# Fitting a nanobody to peptide-methionine (R)-S-oxide reductase

The target, peptide-methionine (R)-S-oxide reductase: MTSKLPNEEWKKRLPPDVFQITREKGTEKPFTGKYDKHFENGQYRCVCCDALLFNSEDKFDSGCGWPAFSRVGESDTNVDLHPDTSLGMNRVEVTCKSCAAHLGHVFEDGPSPTNLRYCINSAALNFQPKNSSA

The starting binder, a 122-residue nanobody: EVQLQASGGGLVQAGGSLRLSCAASGSSFEINTMAWYRQSPGKERELVAKSTYGGTKYADSVKGRFTISNDAAKNTVDLQMNSLKPEDTAVYYCNAFVVLELGGDYIPFTVWGQGTQVTVSS

A model of the two together, with the target as the first chain:
């Protein structure tokens, strides 16, 4: 039910900066997001619908100014990828599969073995700590 | 528009050295990350060295032999390649991760330079 809400309902439920990013495809300023340098053990879930998106085990320090993951979480099906030719650029947008929240983009400059870097806005994520240490 | 120009390739004997240079041109962008990749015939492109605000990273096969360095004043990133081996023979490409700021929004994207051939003879 919540995953299919019109943008007017999301606007009421979300802080303005989260709405602008997740529902209007904005991008947070680099190096400012709360999860950019966050490496605690746990799960990164969609801020809008609470779907599991990424695990801390796949997070790496990219130095690029946004949270970076080398792969999607355990189900691998919780995001959708969309070609993005806006502004004459060839990028691949990443969205939450459950609620279509804009998360960020994926690039091919990531670490082996995937060579992928999911470059994700902190504002699109909520972190859920695990109860065990790594 | 950001353009990358790679130079410095050529033929060198095993054990020798080469210095590759990649110059970025353009006036409206901040370059976030610059990197060198290489590709040999019949193989996938691989990361060689990457320079970010957080430091440098190297492929295991080149650690101790290659050094990446940048010069922000010249908008260049160089790759010093020492103790070259025949298996280093490849086309080398520079790559940049760029962030464009438009009206309070941020647009990250990647740019690839043209390759420069490095050939290491035995």
């Amino acid at each position: 039910m919540t995953s299919k809400l019109p943008n007017e309902e999301w606007k009421k439920r979300l802080p303005p900066d989260v709405f602008q990013i997740t529902r209007e495809k904005g991008t947070e300023k680099p190096f400012t997001g709360k999860y950019d340098k966050h490496f605690e053990n746990g799960q990164y879930r969609c801020v809008c619908c609470d779907a599991l998106l990424f695990n801390s085990e796949d997070k790496f320090d990219s130095g690029c100014g946004w949270p970076a993951f080398s792969r999607v979480g355990e189900s691998d099906t919780n995001v959708d990828l969309h070609p993005d030719t806006s502004l004459g650029m060839n990028r691949v947008e990443v969205t939450c599969k459950s609620c279509a929240a804009h998360l960020g983009h994926v690039f091919e400059d990531g670490p082996s073995p995937t060579n992928l870097r999911y470059c994700i806005n902190s504002a699109a994520l909520n972190f859920q700590p695990k109860n065990s240490s790594a | 528009e950001v353009q990358l120009q790679a130079s410095g390739g050529g033929l060198v004997q095993a054990g020798g050295s080469l210095r590759l240079s990649c110059a970025a041109s353009g006036s409206s962008f901040e370059i976030n990350t610059m990197a060198w990749y290489r590709q040999s015939p019949g193989k996938e492109r691989e990361l060689v060295a990457k320079s970010t605000y957080g430091g440098t990273k190297y492929a295991d096969s080149v650690k101790g032999r290659f050094t990446i360095s940048n010069d922000a004043a010249k908008n260049t990133v160089d790759l010093q390649m020492n103790s070259l081996k025949p298996e280093d023979t490849a086309v080398y490409y520079c790559n940049a991760f760029v962030v464009l700021e438009l009206g309070g929004d941020y647009i990250p994207f990647t740019v690839w330079g043209q390759g420069t051939q490095v050939t290491v003879s035995s």

The site is mostly loops, including the target's T27–F31 and D61–W66 stretches, L87, M89 and D109, with R91, F107 and R117 supplied by strands. The nanobody meets it with all three binding loops, CDR1, CDR2 and CDR3. Numbering is sequential along each chain, with no antibody scheme.

Every structure and outcome here is computed, and nothing has been measured. Each variant makes its swaps in the working design, the best binder so far, and is compared with it.

## CDR3 and its neighbors

The binder's F97 lies against the target's C64, W66, F107 and R117. With F97Q, would the predicted complex be more or less stable?

About equally stable. Glutamine gives up C64, W66 and F107 but stays against R117 and hydrogen-bonds to the target's D109. The binder's Y37 and K50 also gain hydrogen bonds to the target's backbone. Polar contacts apparently make up for the ring.

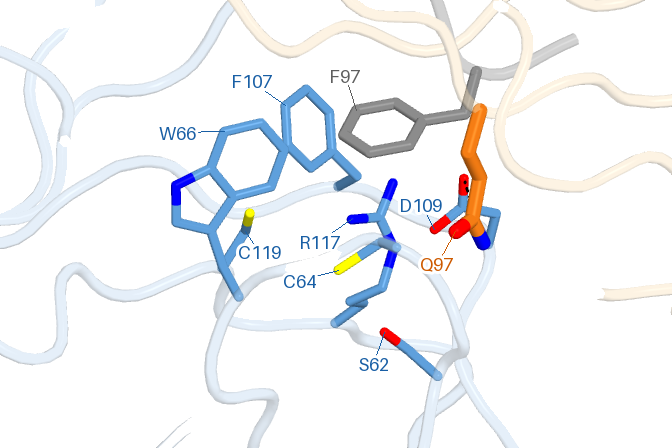
F97Q near the target's W66, D109 and R117, with the old side chain gray, the new one orange and target residues blue. Here and below, any dashes link polar atoms that lie close in one sampled model; only those that persist from model to model count as bonds in the text.

In CDR3, N95 grazes the target's D109, Y106 lies along T27–P30, and F109 rests on M89 and R91. Is predicted binding preserved, improved or reduced following N95R, Y106F and F109K?

Greatly reduced. The binder has no reliable placement, so there are no new contacts to read. Adding positive charges to this loop may be disruptive, but the swaps cannot be judged separately.

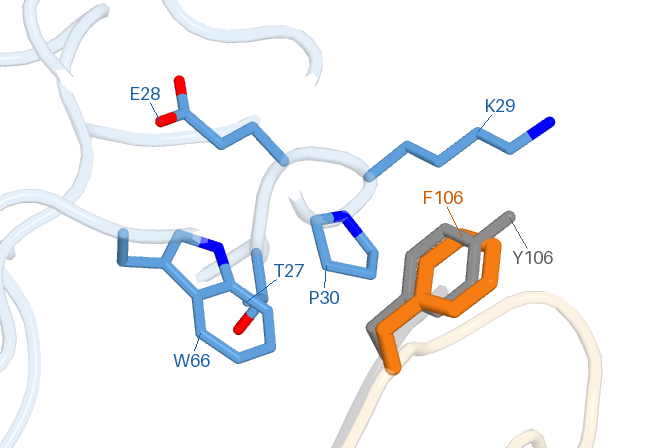
Y106F beside the target's T27–P30 and W66.

T52, in CDR2, only brushes the target's S62 and G63. Would a variant with T52S and F109L, the latter replacing the ring on M89 and R91, be preferred for engaging the target?

No, the working design is predicted to bind better. Serine remains marginal, leucine keeps M89 but loses R91, and the binder's Y106 slips off E28. These losses are modest and do not establish which swap is responsible.

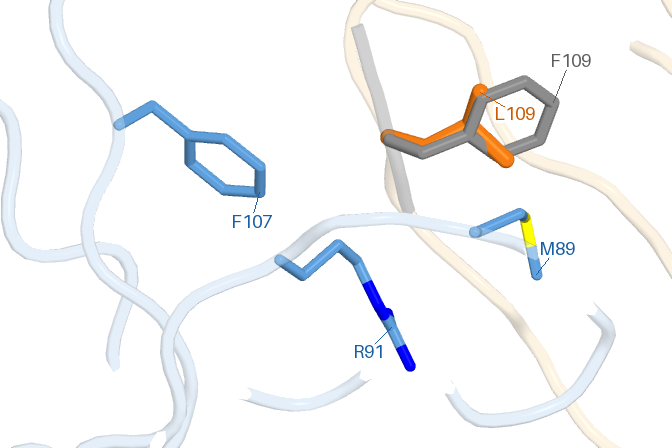
F109L with the target's M89, R91 and F107.

The binder's T110 touches the target's F107. Would T110M, together with T52H at the light S62 and G63 contact, hurt how the binder sticks?

No, the prediction shows no real effect. Histidine settles against G63, and methionine reaches D109 as well as F107. Both positions seem to have room, though filling it brings no evident gain.

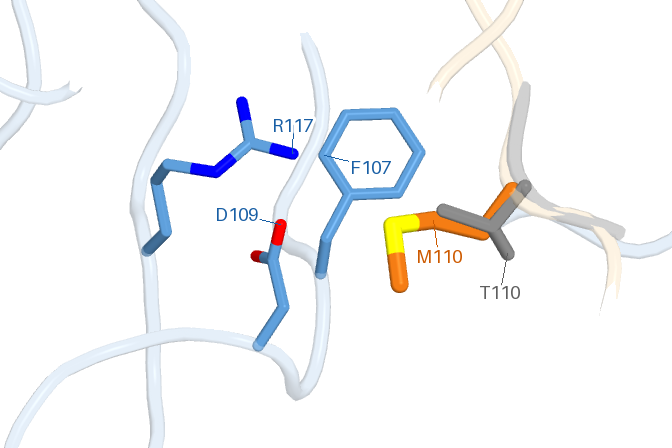
T110M with the target's F107, D109 and R117.

The binder's Y106 covers the target's T27–P30 and hydrogen-bonds to T27 through its own backbone, while F97 leans on C64, W66, F107 and R117. Would F97A and Y106H make the modelled complex more or less stable?

Less stable. Alanine hardly reaches the target, and histidine holds only K29 and P30. The hydrogen bonds from binder positions 105 and 106 to T27 both vanish. Despite some new contacts elsewhere, weakening both patches probably costs too much.

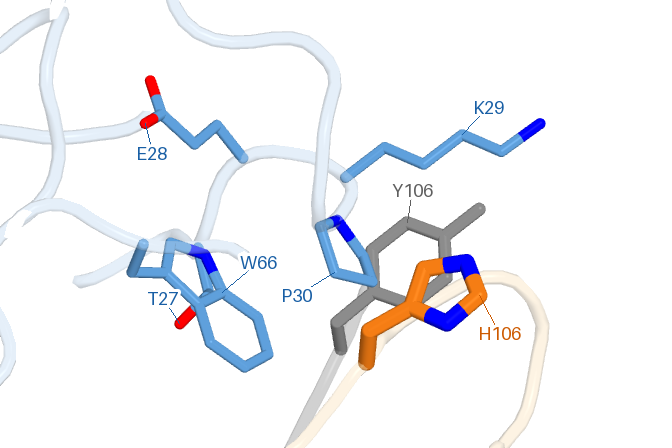
Y106H beside the target's T27–P30 and W66.

## Around the target's C64 and the charged rim

N32, in CDR1, touches the target's C64 and hydrogen-bonds to its backbone. K50, in CDR2, bonds to the backbone of the target's D109. What happens to predicted binding with N32Y and K50N?

It is preserved. Tyrosine moves onto P30 and F31, and N50 has no lasting contact. The binder's framework may compensate, since Y37 bonds to the target's D109 backbone and E44 to its N115.

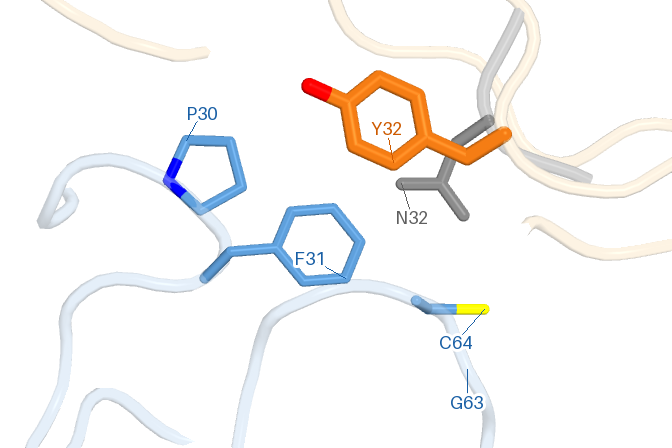
N32Y among the target's P30, F31, G63 and C64.

Would N32L alone, removing that same hydrogen bond to C64, be preferred over the working design?

Yes, it is predicted to bind better. Leucine rests on the target's W66, while the binder's T33 takes up C64 and F97 adds C119. A nonpolar side chain that reaches the tryptophan seems worth more than the lost bond. N32L joins the working design.

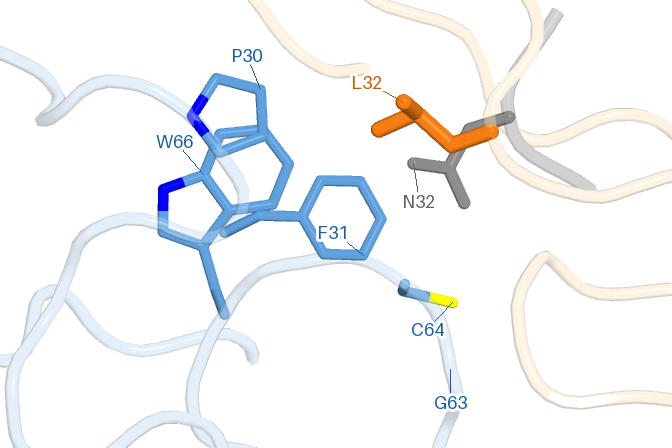
N32L with the target's F31, C64 and W66.

G54, in CDR2, makes no lasting contact, and T110 touches the target's F107. Would G54D and T110S hurt binding?

No, they are predicted to help. D54 forms a salt bridge with the target's K37, although it also lies near the like-charged D61. S110 keeps F107 and hydrogen-bonds to the target's D109. Either new polar link could explain the gain, and both swaps are carried forward.

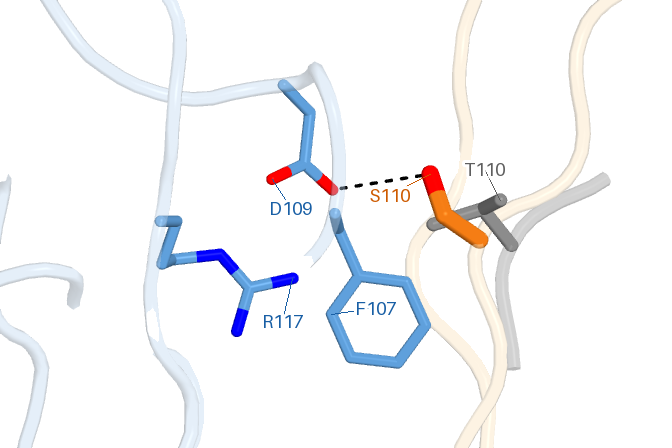
T110S with the target's F107, D109 and R117.

The binder's P108 sits against the target's T27 and W66, with a backbone hydrogen bond to R91. Its D105 bonds to the T27 backbone, and N95 grazes D109. With N95V, D105E and P108K, is the predicted complex more or less stable?

Far less stable, with no dependable binding position. Replacing a rigid proline with a flexible, positive lysine near R91 is a plausible cause, but the other swaps may contribute.

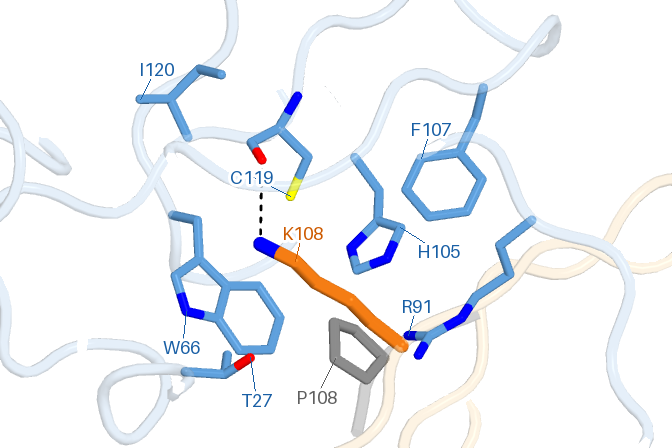
P108K amid the target's T27, W66, R91 and F107.

T33, in CDR1, now rests on the target's C64. Does T33N preserve, improve or reduce predicted binding?

It reduces it. Asparagine only skims S62, G63 and C64. Threonine's compact, branched shape probably fits this spot more closely than a polar amide does.

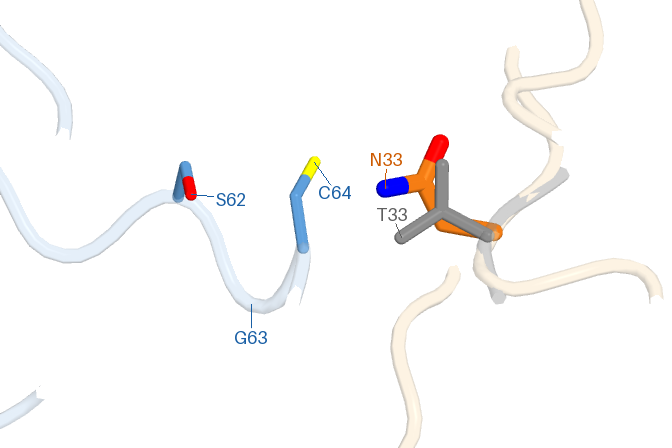
T33N beside the target's S62, G63 and C64.

The binder's Y53 touches the target's F31 and hydrogen-bonds to K37. F97 contacts C64, W66, F107, R117 and C119, and F109 covers M89 and R91. Would a variant with Y53R, F97D and F109A be preferred?

Yes, the model has it binding better. R53 keeps F31, A109 makes only faint contact, and the binder's L32 adds C64. D97 forms a salt bridge with R117, despite lying near the target's acidic D109. That charge pairing is a likely benefit, though no swap is isolated. All three enter the working design.

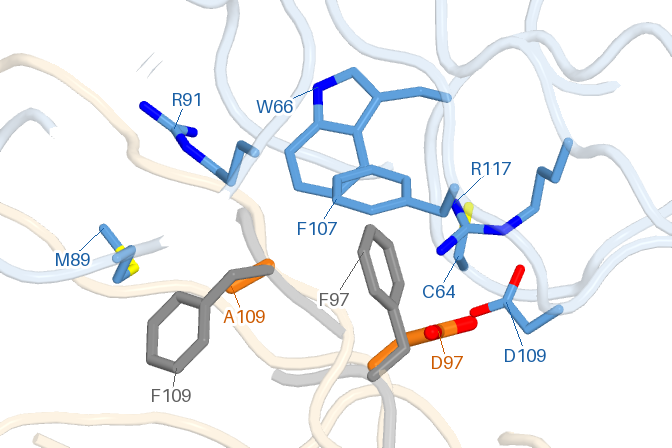
F97D and F109A with the target's W66, M89, R91, D109 and R117.

## Along the target's T27 loop and W66

The binder's D105 hydrogen-bonds to the backbone of the target's T27. Would D105L hurt binding?

No real effect is predicted. Leucine finds no lasting contact, which suggests that this bond adds little by itself. The working design keeps D105.

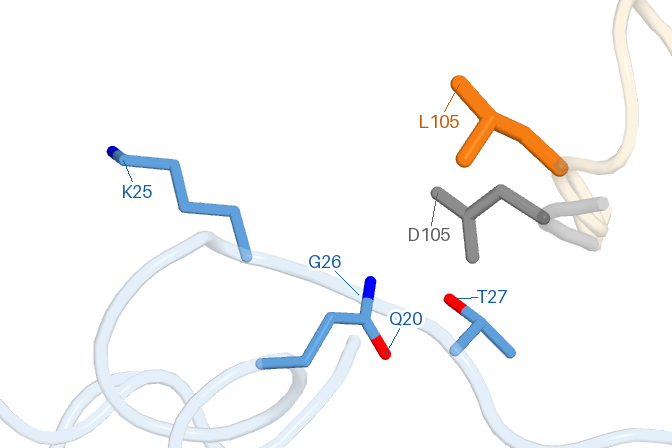
D105L near the target's Q20, K25, G26 and T27.

Next door, Y106 still covers the target's T27–P30. Would Y106F alone leave the modelled complex more or less stable?

About equally stable. Phenylalanine keeps the same contacts, including the backbone hydrogen bond to T27, so the hydroxyl appears dispensable. This also suggests that N95R, F109K or both drove the earlier large loss in the variant containing Y106F.

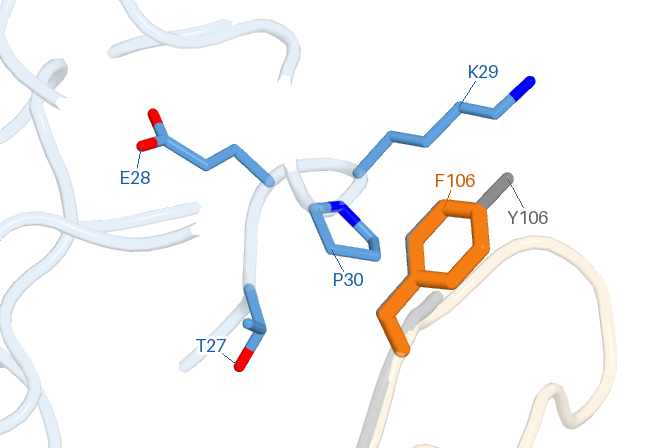
Y106F along the target's T27, E28, K29 and P30.

The binder's L32 now touches the target's F31, C64 and W66, and K50 bonds to the S62 backbone. How does predicted binding respond to L32I and K50R?

It is reduced. Isoleucine keeps F31 and C64 but misses W66, and arginine bonds to the target's D109 backbone instead of S62. Losing W66 would fit the earlier gain from leucine, though K50R may share the cost.

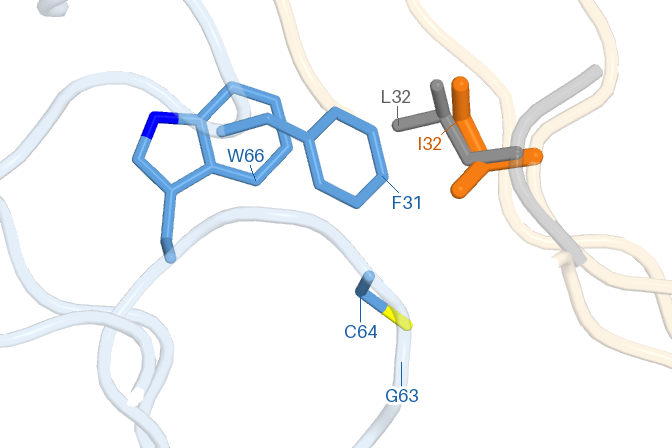
L32I with the target's F31, G63, C64 and W66.

V99, in CDR3, also rests on the target's W66. Would V99I be preferred for engaging the target?

No, the prediction favors the working design. Isoleucine keeps W66 and adds P30, and the binder's L100 and L102 reach M89 and L87. D105 loses its bond to T27, but that loss was harmless in D105L. The contacts do not explain the decline, though the extra bulk may shift CDR3.

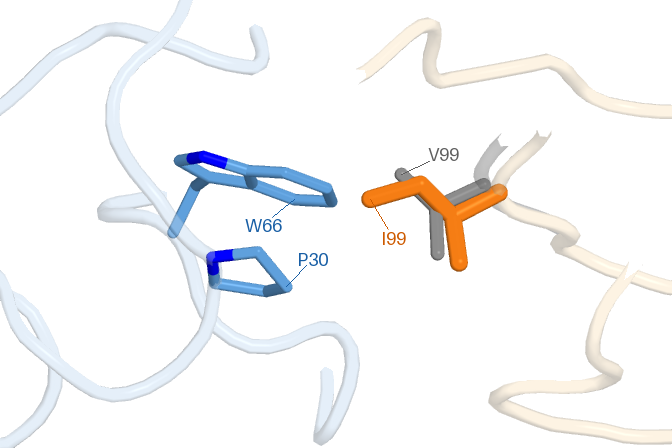
V99I beside the target's P30 and W66.

The binder's K50 bonds to the target's S62, Y106 spans T27–P30, and P108 touches T27, W66 and R91. Would K50N, Y106V and P108S hurt binding?

Yes, they are predicted to hurt badly. N50 loses its contact, valine covers only T27 and K29, and serine keeps W66 and the R91 backbone bond but leaves T27. D105 lets go of T27 too. K50N was tolerated earlier alongside N32Y, so suspicion falls mainly on the CDR3 swaps.

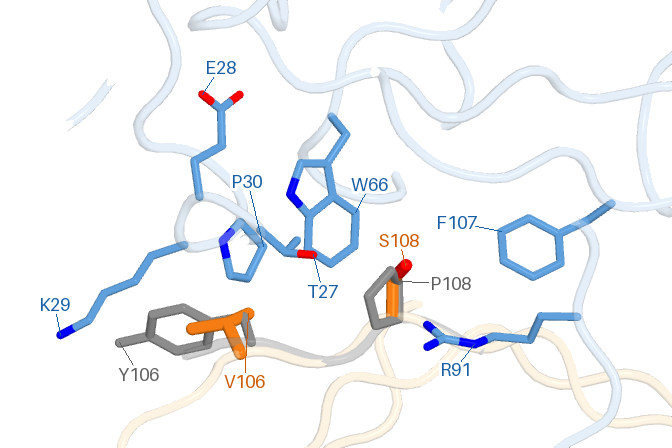
Y106V and P108S with the target's T27–P30, W66 and R91.

The binder's R53 touches the target's F31, Y106 lies on T27–P30, and I107 rests on L87 and M89. Would R53F, Y106M and I107M make the predicted complex more or less stable?

Less stable. F53 and M107 keep their partners, but M106 loses E28 and the binder's L32 leaves F31. Flexible methionines may hold CDR3 less firmly than a ring and a branched side chain, although R53F could also matter.

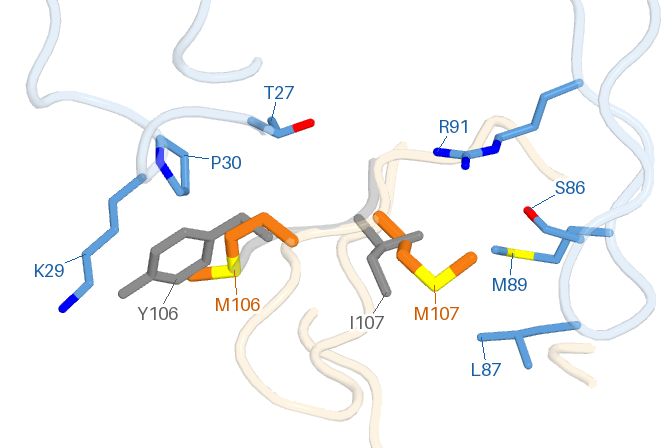
Y106M and I107M with the target's T27, K29, P30, L87 and M89.

The binder's T33 remains against the target's C64. Is predicted binding preserved, improved or reduced following T33F?

Greatly reduced. The ring keeps C64 and extends to R117, the salt-bridge partner of the binder's D97. It may crowd that pair or be too large for the space. Together with T33N, this points to a tight preference for a small side chain.

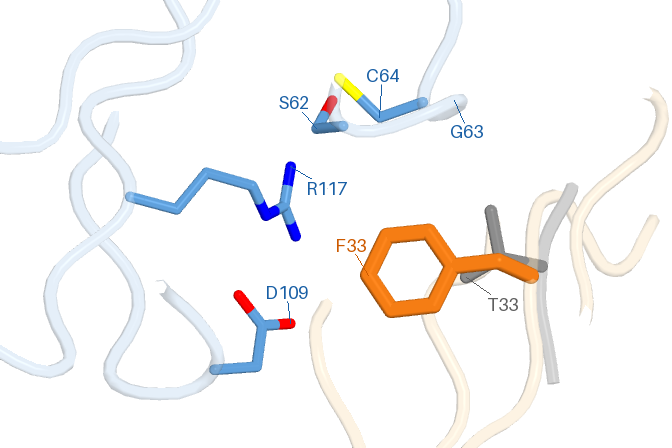
T33F with the target's C64, D109 and R117.

## The whole interface

The best design carries N32L, Y53R, G54D, F97D, F109A and T110S. It is predicted to bind far better than the starting nanobody, and its interface is modelled with confidence.

Its sequence: EVQLQASGGGLVQAGGSLRLSCAASGSSFEILTMAWYRQSPGKERELVAKSTRDGTKYADSVKGRFTISNDAAKNTVDLQMNSLKPEDTAVYYCNADVVLELGGDYIPASVWGQGTQVTVSS

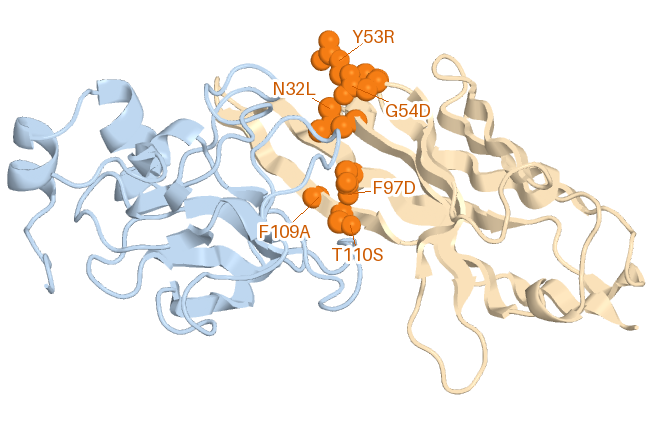
The final complex, with the target pale blue, the binder pale orange and the side chains that differ from the start as orange spheres.

## What the target wants

Around the target's F31, C64 and W66, the predictions favor closely fitted side chains: leucine at binder position 32, threonine at 33 and valine at 99. These are the preferences best supported by single swaps.

Along the target's T27–P30, they favor tyrosine or phenylalanine at binder position 106. Keeping I107 against L87 and M89, and P108 against T27 and W66, also looks prudent, although those residues were only changed in combinations.

The target's charged residues appear to suit polar partners: the binder's D97 for R117, D54 for K37 and S110 for D109. Each arrived with other swaps, so its individual worth is uncertain. The predictions do not require aromatic rings at binder positions 53, 97 or 109, or aspartate at 105.

They argue against extra bulk at 33 or 99, an amide at 33, and combinations that remove the ring at 106 or the proline at 108. Both variants that put new positive charge into CDR3 also lost any reliable placement. Throughout, the predictions favor good fit and matched charge over simply touching more of the target.